# Nanobody mutations against an RGS domain-containing protein

The target is an RGS domain-containing protein from Rhizophagus clarus, possibly a single domain of it.

Target sequence: MTSSSSVSFPVLVEVVQKYNTEGLIKFLRNEETLKEIHFNKTFFKRLYDEEIMGHLFLKLTRQEFREFRMKIRPALELEEFVENLSMYNNYEQVFLH

Starting nanobody, numbered sequentially rather than by an antibody scheme: QVQLQESGGGLVQAGGSLRLSCAASGSIFSFDVMGWYRQAPGKEREFVAAIGGLDVTVYADSVKGRFTISRDNAKNTVYLQMNSLKPEDTAVYYCAVIKVGRRIPTYWGQGTQVTVSS

Predicted complex (target, then binder):
């Protein structure tokens, strides 16, 4: 099993890394696991104004999200979402079949 | 909710080309990820190519430069153009969809056989 071609290949994270800011924002708005965060227009405006794209977004932590004026709980949840994207291709993903 | 039907497989000589199609029935959003996996006899199913929102594409290293994925949203259809085929590309090719909110394929097609002879 090679990391670049197996079923565990992180297809979603690879797609997200290639999004520009518009694509990133649309992805975040459609993500069901994030609907409880209730993103506000101020957060999305900051992503747009700072030209945050997918590859950079995936490196942000709660500290950066807090600097974009997220409250602490949403910032923690978003940090966990980003971390889980990077790790979702482990054994748990295989068992969903 | 979503059914996938692959077509376009067959027998081809090494160096040849094939174009696979996958028509989706049901609700497909432009940010759902559609793609192709393949499985050779006795091997694990492996990722080949995917296309996501804004037509962002991702390819396995073994097919970069030879395969091209594309999508026709009006037809809910994804295509895999396979050029410069090699015997090691021989496999059953499966269409797959990763619905928004999910991290791995949610729906699979039944597969189409591609056989590349030397």
């Amino acid at each position: 099993m090679t990391s670049s071609s197996s079923v565990s290949f992180p297809v979603l994270v690879e797609v997200v890394q290639k999004y520009n800011t518009e694509g990133l924002i649309k992805f975040l708005r459609n993500e069901e696991t994030l609907k409880e965060i209730h993103f506000n227009k101020t957060f999305f405006k900051r992503l747009y104004d700072e030209e945050i794209m997918g590859h950079l977004f995936l490196k942000l932590t709660r500290q950066e999200f807090r600097e974009f004026r997220m409250k602490i709980r949403p910032a923690l949840e978003l940090e966990e979402f980003v971390e889980n994207l990077s790790m979702y291709n482990n054994y748990e993903q295989v068992f969903l079949h | 909710q979503v059914q996938l039907q692959e077509s376009g497989g067959g027998l081809v000589q090494a160096g040849g080309s094939l174009r696979l199609s996958c028509a989706a029935s049901g609700s497909i959003f432009s940010f759902d990820v559609m793609g192709w996996y393949r499985q050779a006899p006795g091997k694990e199913r492996e990722f080949v190519a995917a296309i996501g929102g804004l037509d962002v594409t991702v390819y396995a290293d073994s097919v970069k430069g030879r395969f091209t994925i594309s999508r026709d949203n009006a037809k809910n259809t994804v295509y895999l153009q396979m050029n410069s085929l090699k015997p090691e590309d021989t496999a059953v090719y499966y269409c797959a969809v990763i619905k928004v909110g999910r991290r791995i394929p949610t729906y699979w097609g039944q597969g189409t056989q591609v056989t590349v002879s030397s």

None of these binders has been made or assayed; every structure and outcome is a computed prediction.

## Candidate 1

G53F replaces a CDR2 glycine whose backbone hydrogen-bonds to target Tyr19. The mutation is computed to be strongly unfavorable, and no reliable complex emerges. With the backbone so near the target, there is probably no room for a ring. The starting design remains the template, the best design so far.

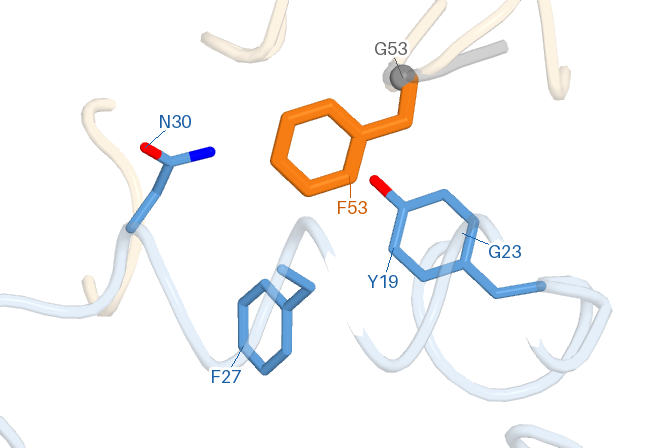
G53F near target Tyr19, Gly23, Phe27 and Asn30, overlaid on the template's pose, with the old side chain gray, the new one orange and target residues blue. The close-ups each come from a single predicted structure, whose polar contacts are dashed; only those that persist from model to model count as bonds in the text.

## Candidate 2

T57N, R103N and I104L come together. Thr57 makes a backbone hydrogen bond to target Lys18, and Ile104 rests against target Tyr88. Arg103 forms a salt bridge with target Glu31, contacts Phe81 and Leu85, and bonds through its backbone to Tyr88.

The candidate ranks lower and is dropped. In a shifted pose, Asn57 keeps its bond, but Asn103 has no lasting partner and Leu104 only grazes target Thr33. Losing the arginine's charge and reach is a plausible cause.

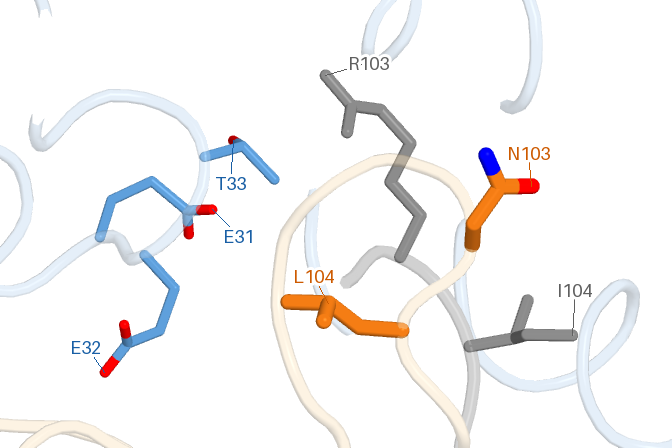
R103N and I104L near target Glu31, Glu32 and Thr33, with the template overlaid on the new pose.

## Candidate 3

This candidate combines G52R, T57V, G101L and I104P. Gly52 skims target Val15 and Tyr19, Gly101 skims target Glu31 to Thr33, and Thr57 and Ile104 engage target Lys18 and Tyr88, respectively.

The set is predicted to impair binding severely, and the template stays. Without a credible pose, I can only suspect crowding at the former glycines or a loop distorted by proline.

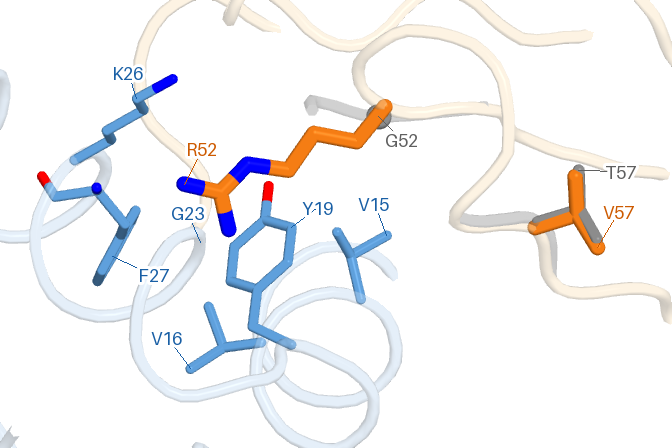
G52R and T57V near target Val15, Tyr19 and Phe27, overlaid on the template's pose.

## Candidate 4

Next come L54F, V58A, K99R and G101S. Leu54 lies against target Gly23, and Val58 against target Phe9, Glu14 and Val15; Lys99 and Gly101 make little or no contact.

It ranks far lower, cannot be placed with confidence, and is discarded. Alanine may leave a hydrophobic gap at binder position 58, though any of the mutations could contribute.

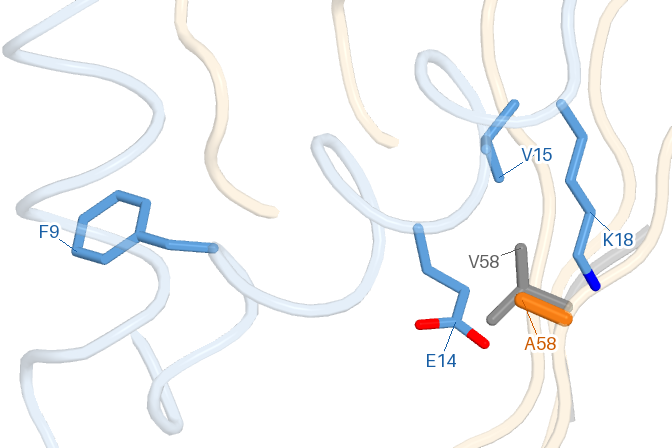
V58A beside target Phe9, Glu14, Val15 and Lys18.

## Candidate 5

F31Y adds a hydroxyl to the CDR1 ring that contacts target Tyr19, Gly23, Lys26 and Phe27. It is expected to reduce affinity sharply and is not kept. No dependable pose remains, perhaps because the hydroxyl does not fit where the ring sits.

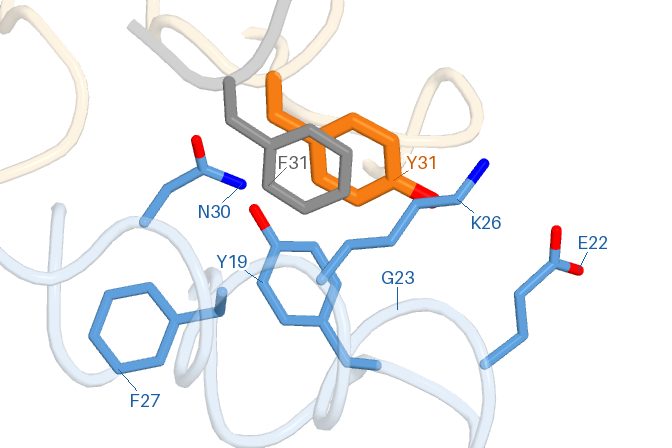
F31Y among target Tyr19, Gly23, Lys26, Phe27 and Asn30.

## Candidate 6

V56Y and V58Y accompany G101R and I104K. The valines together cover target Phe9, Glu14, Val15, Lys18 and Tyr19, while Gly101 brushes the target's Glu31 loop and Ile104 meets its Tyr88.

The combination is computed to be very unfavorable, leaving the template unchanged. The binding mode becomes uncertain; tyrosines may be too bulky for a surface that valines already cover.

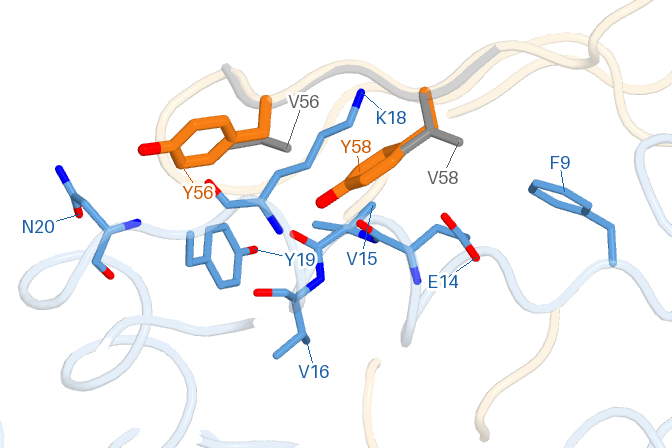
V56Y and V58Y near target Phe9, Val15, Lys18 and Tyr19, overlaid on the template's pose.

## Candidate 7

P105S changes a CDR3 proline that has no persistent target contact. The mutation is predicted to improve binding, and this becomes the template.

Serine finds no partner either, but the pose moves. Binder Val33 and Ile98 reach target Leu12, and Ile98 also gains Tyr88 while leaving Val11. Binder Leu54 and Val100 loosen from target Gly23 and Asn30, respectively. Removing proline's backbone constraint probably lets CDR3 settle differently.

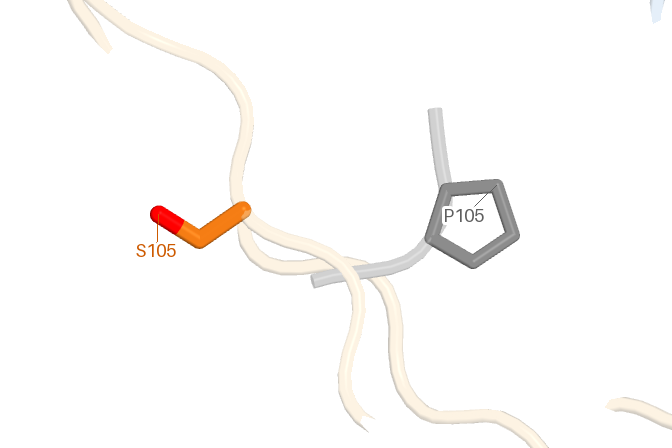
P105S, with the earlier binder overlaid on the new pose and no target residue near enough to draw.

## Candidate 8

F31L exchanges the ring now contacting target Tyr19, Lys26 and Phe27 for an aliphatic side chain. The candidate ranks much lower and is set aside. No convincing complex forms, suggesting that hydrophobicity alone cannot replace the ring's flat shape.

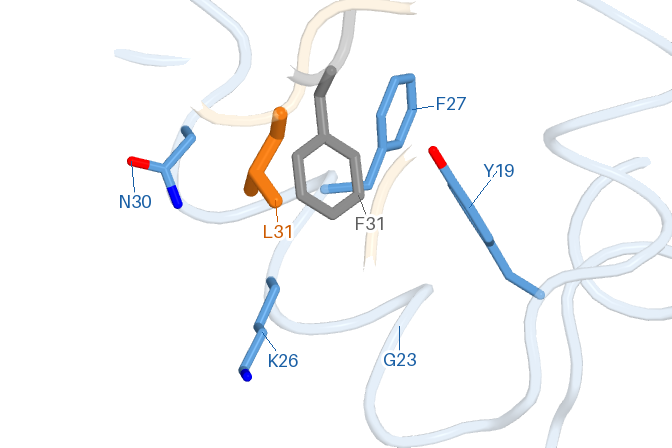
F31L among target Tyr19, Lys26, Phe27 and Asn30.

## Candidate 9

L54R alters a leucine that now only brushes target Asn20 and Gly23. A large loss of affinity is expected, so leucine stays. There is no trustworthy pose to inspect, but a positive charge may be repelled by nearby target Lys26.

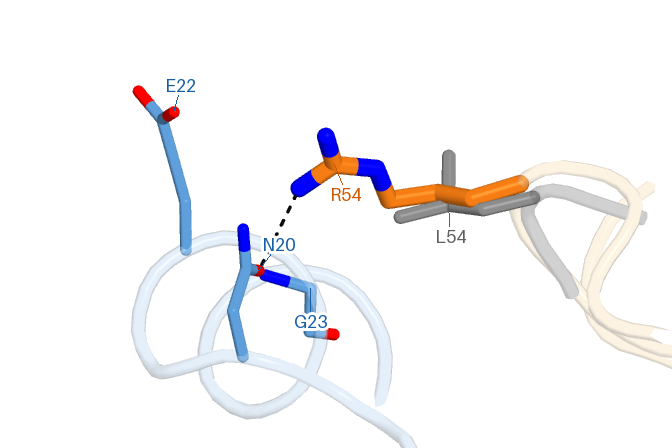
L54R beside target Asn20, Glu22 and Gly23.

## Candidate 10

V100F, I104V and T106Y all fall in CDR3. Val100 contacts target Leu12 and Phe81; Ile104 contacts target Leu12, Asn84, Leu85 and Tyr88; Thr106 hydrogen-bonds to that same tyrosine.

Together they are expected to enhance affinity, and all enter the template. In the adjusted pose, Phe100 spans target Leu12, Val16, Phe27, Glu31, Phe81 and Leu85. Val104 retains Leu12 and Leu85, while Tyr106 only skims the target. A ring filling this largely hydrophobic patch is the likeliest explanation, although it is not tested alone.

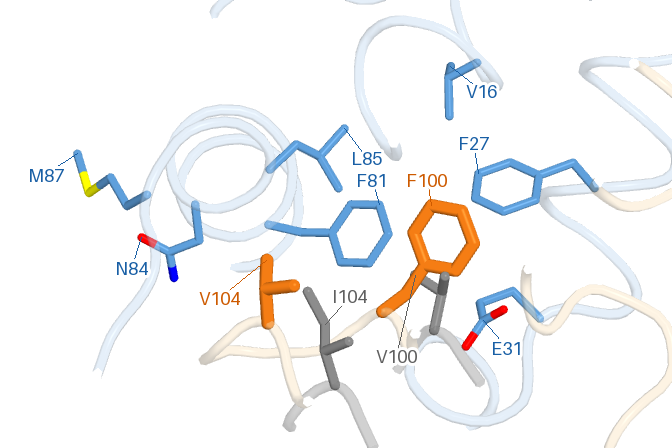
V100F and I104V with target Val16, Phe27, Glu31, Phe81 and Leu85.

## Candidate 11

Here the mutations are F31N, L54D, T57E and K99R. Phe31 contacts target Tyr19, Lys26, Phe27 and Asn30, and Leu54 contacts target Tyr19, Gly23 and Lys26. Thr57 holds its backbone bond to target Lys18, and Lys99 grazes target Leu12.

This candidate ranks higher and takes over as the template. Asn31 hydrogen-bonds to target Glu31 and the backbone of Phe27, while Asp54 forms a salt bridge with target Lys26. Glu57 and Arg99 behave like their predecessors. The pose shifts, and binder Asp32 no longer sits close to the like charge of target Glu31. Better polar pairing probably accounts for the gain, with asparagine making bonds that leucine could not.

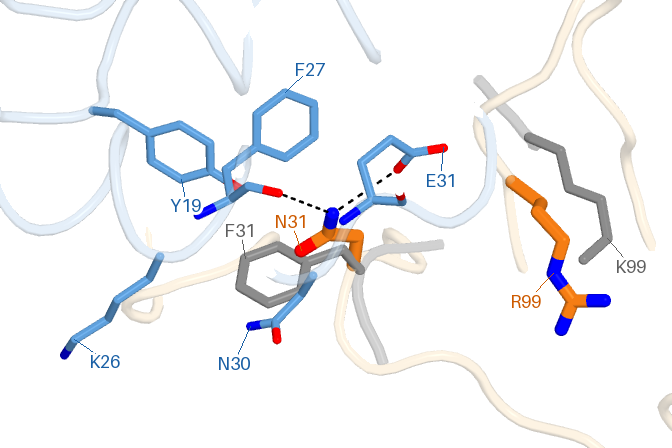
F31N and K99R, shown with target Tyr19, Lys26, Phe27, Asn30 and Glu31.

## Candidate 12

G52A, D54E, V56T and R99I are combined. Asp54 pairs with target Lys26, Val56 covers target Val15, Lys18 and Tyr19, and Gly52 and Arg99 touch only lightly.

The result is computed to be highly unfavorable and is not carried forward. No pose is well defined. A polar hydroxyl at binder position 56 or crowding at 52 could be responsible.

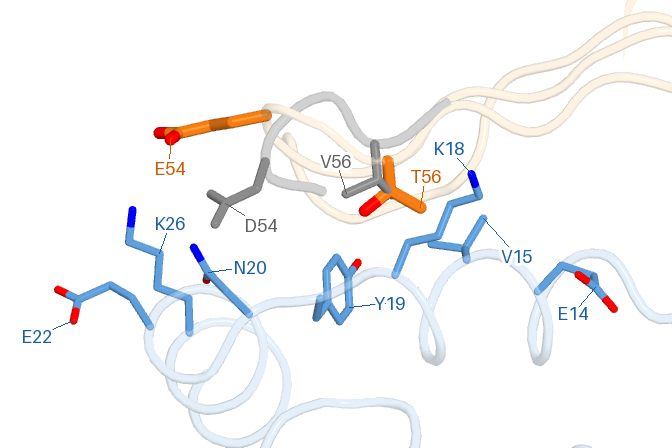
V56T and D54E near target Val15, Lys18, Tyr19 and Lys26, overlaid on the template's pose.

## Candidate 13

N31F comes with V56T, R99H and Y106H. Asn31 bonds to target Phe27 and Glu31, Val56 covers the target's Val15 patch, and Arg99 grazes its Leu12. Tyr106 now bonds to the backbone of target Val7 and leans on Tyr91.

Binding is predicted to be badly impaired, so the template stands. The complex is too uncertain to dissect, but disturbing several established contacts at once may be the cause.

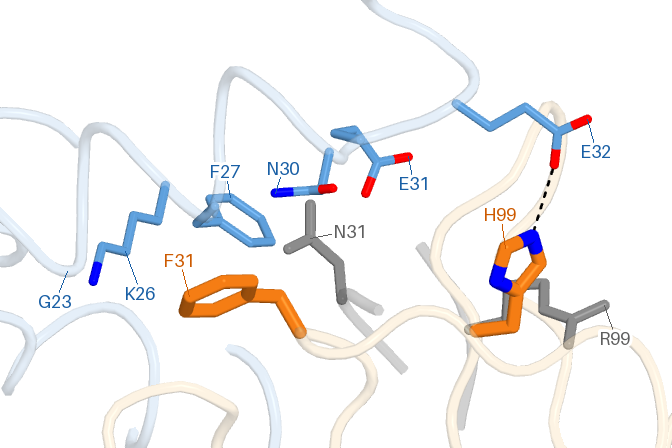
N31F and R99H, shown with target Lys26, Phe27, Asn30 and Glu31.

## Candidate 14

N31F, V104I and Y106T restore starting residues, alongside D54E. Binder Asn31, Asp54 and Tyr106 currently bond to target Phe27 and Glu31, Lys26, and Val7, respectively. Val104 contacts target Leu12, Asn90 and Tyr91, with a backbone bond to Asn90.

It ranks lower, and the template is retained. Glu54 preserves the salt bridge, but Phe31 lacks asparagine's hydrogen bonds, Ile104 moves to target Phe9 and Leu12, and Thr106 bonds to target Ser8. As the pose shifts, binder Gly53 loses its bond to target Tyr19, and binder Phe47 and Val58 leave Phe9. New contacts around target Val7 apparently do not compensate.

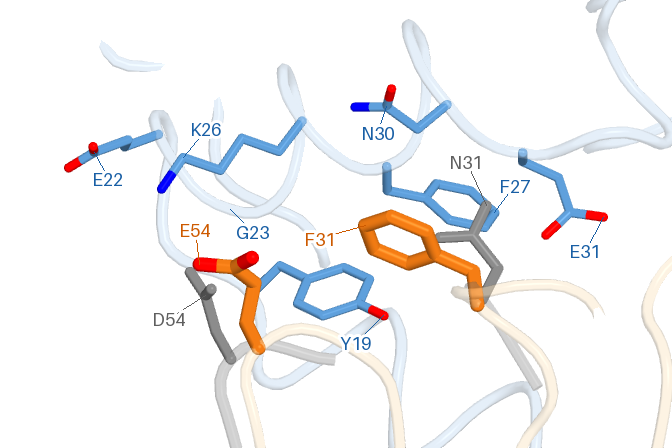
N31F and D54E beside target Tyr19, Lys26, Phe27, Asn30 and Glu31.

## Candidate 15

D54N, R99K and G101Q change the aspartate paired with target Lys26 and two residues that merely brush target Leu12 and Thr33.

Affinity is expected to fall steeply, and the mutations are dropped. Neutral Asn54 loses the salt bridge, Lys99 and Gln101 offer little contact, and binder Phe100 withdraws from target Val16, Phe27 and Glu31. The missing charge and the displaced ring may both matter.

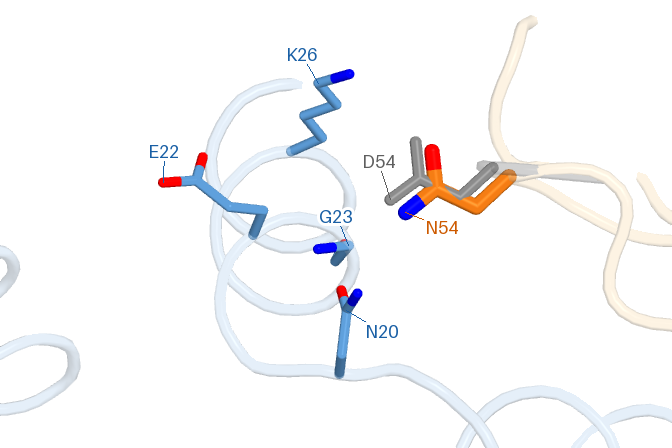
D54N beside target Asn20, Glu22, Gly23 and Lys26.

## Candidate 16

F29M, N31K and V56T act on CDR1 and CDR2. Phe29 rests against target Glu32, Asn31 bonds to target Phe27 and Glu31, and Val56 covers target Val15, Lys18 and Tyr19.

The candidate ranks far below the template, which stays. No reliable pose is found. Lysine may be too long to mimic asparagine; V56T is also a recurring suspect, though never isolated.

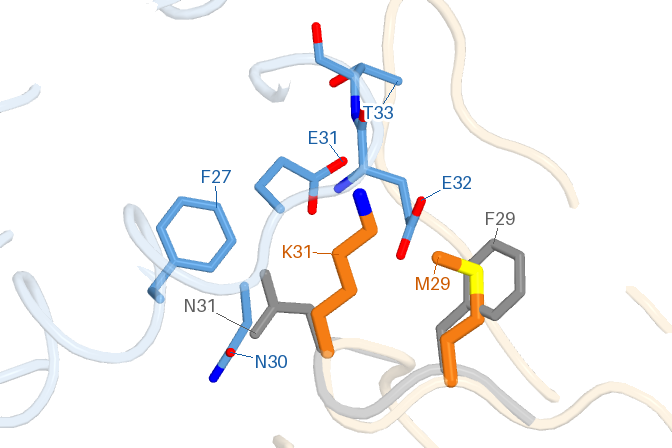
N31K and F29M near target Phe27, Asn30, Glu31 and Glu32, overlaid on the template's pose.

## Candidate 17

N31L, G53L and R99G replace the asparagine bonded to target Phe27 and Glu31, the glycine bonded to target Tyr19, and the arginine grazing target Leu12.

They are computed to be strongly unfavorable and are not adopted. The binder has no clear placement, consistent with the earlier single mutations to leucine at 31 and a bulky residue at 53.

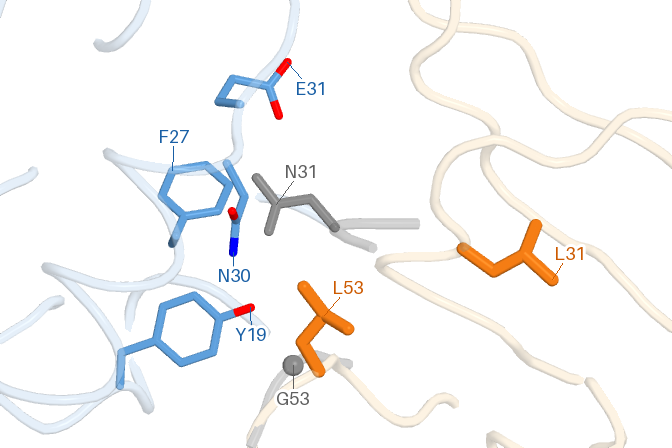
N31L and G53L near target Tyr19, Phe27, Asn30 and Glu31, overlaid on the template's pose.

## What the target wants

Candidate 11 is the best design overall, ranking far above the start with a confidently predicted interface. It carries F31N, L54D, T57E, K99R, V100F, I104V, P105S and T106Y.

Final sequence: QVQLQESGGGLVQAGGSLRLSCAASGSIFSNDVMGWYRQAPGKEREFVAAIGGDDVEVYADSVKGRFTISRDNAKNTVYLQMNSLKPEDTAVYYCAVIRFGRRVSYYWGQGTQVTVSS

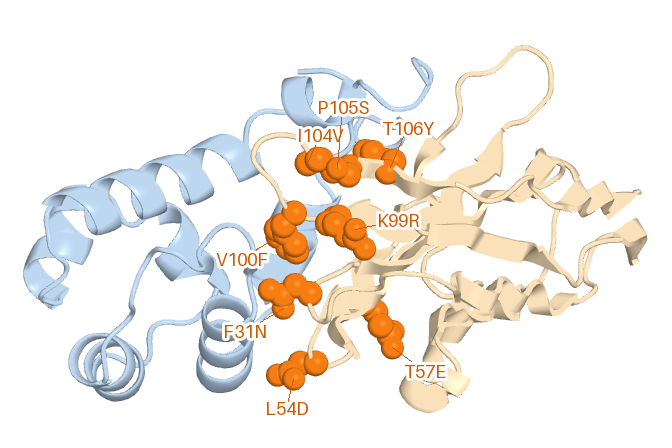
The final complex, with the target pale blue, the binder pale orange and side chains that differ from the start as orange spheres.

The predictions favor a hydrophobic center. Binder Phe100 fills the patch around target Leu12, Val16, Phe27 and Leu85, while binder Val33, Phe47, Val56, Val58 and Ile98 cover the target helix and its approach from Phe9 to Tyr19.

Around that center, they favor short polar side chains with specific partners: binder Asn31 for target Glu31 and the Phe27 backbone, and binder Asp54 for target Lys26. Backbone bonds from binder positions 53 and 57 secure CDR2. In CDR3, Val104 and Tyr106 reach target Asn90, Tyr91 and Val7, and serine is preferred to proline at 105, the only gain traced to a single mutation.

The clearest things to avoid in the binder are bulk at 53, arginine at 54, and leucine or tyrosine at 31. Replacing Gly52, Val56, Val58 or Gly101 also fares poorly in the predictions, but only ever in combination, so those warnings are less certain.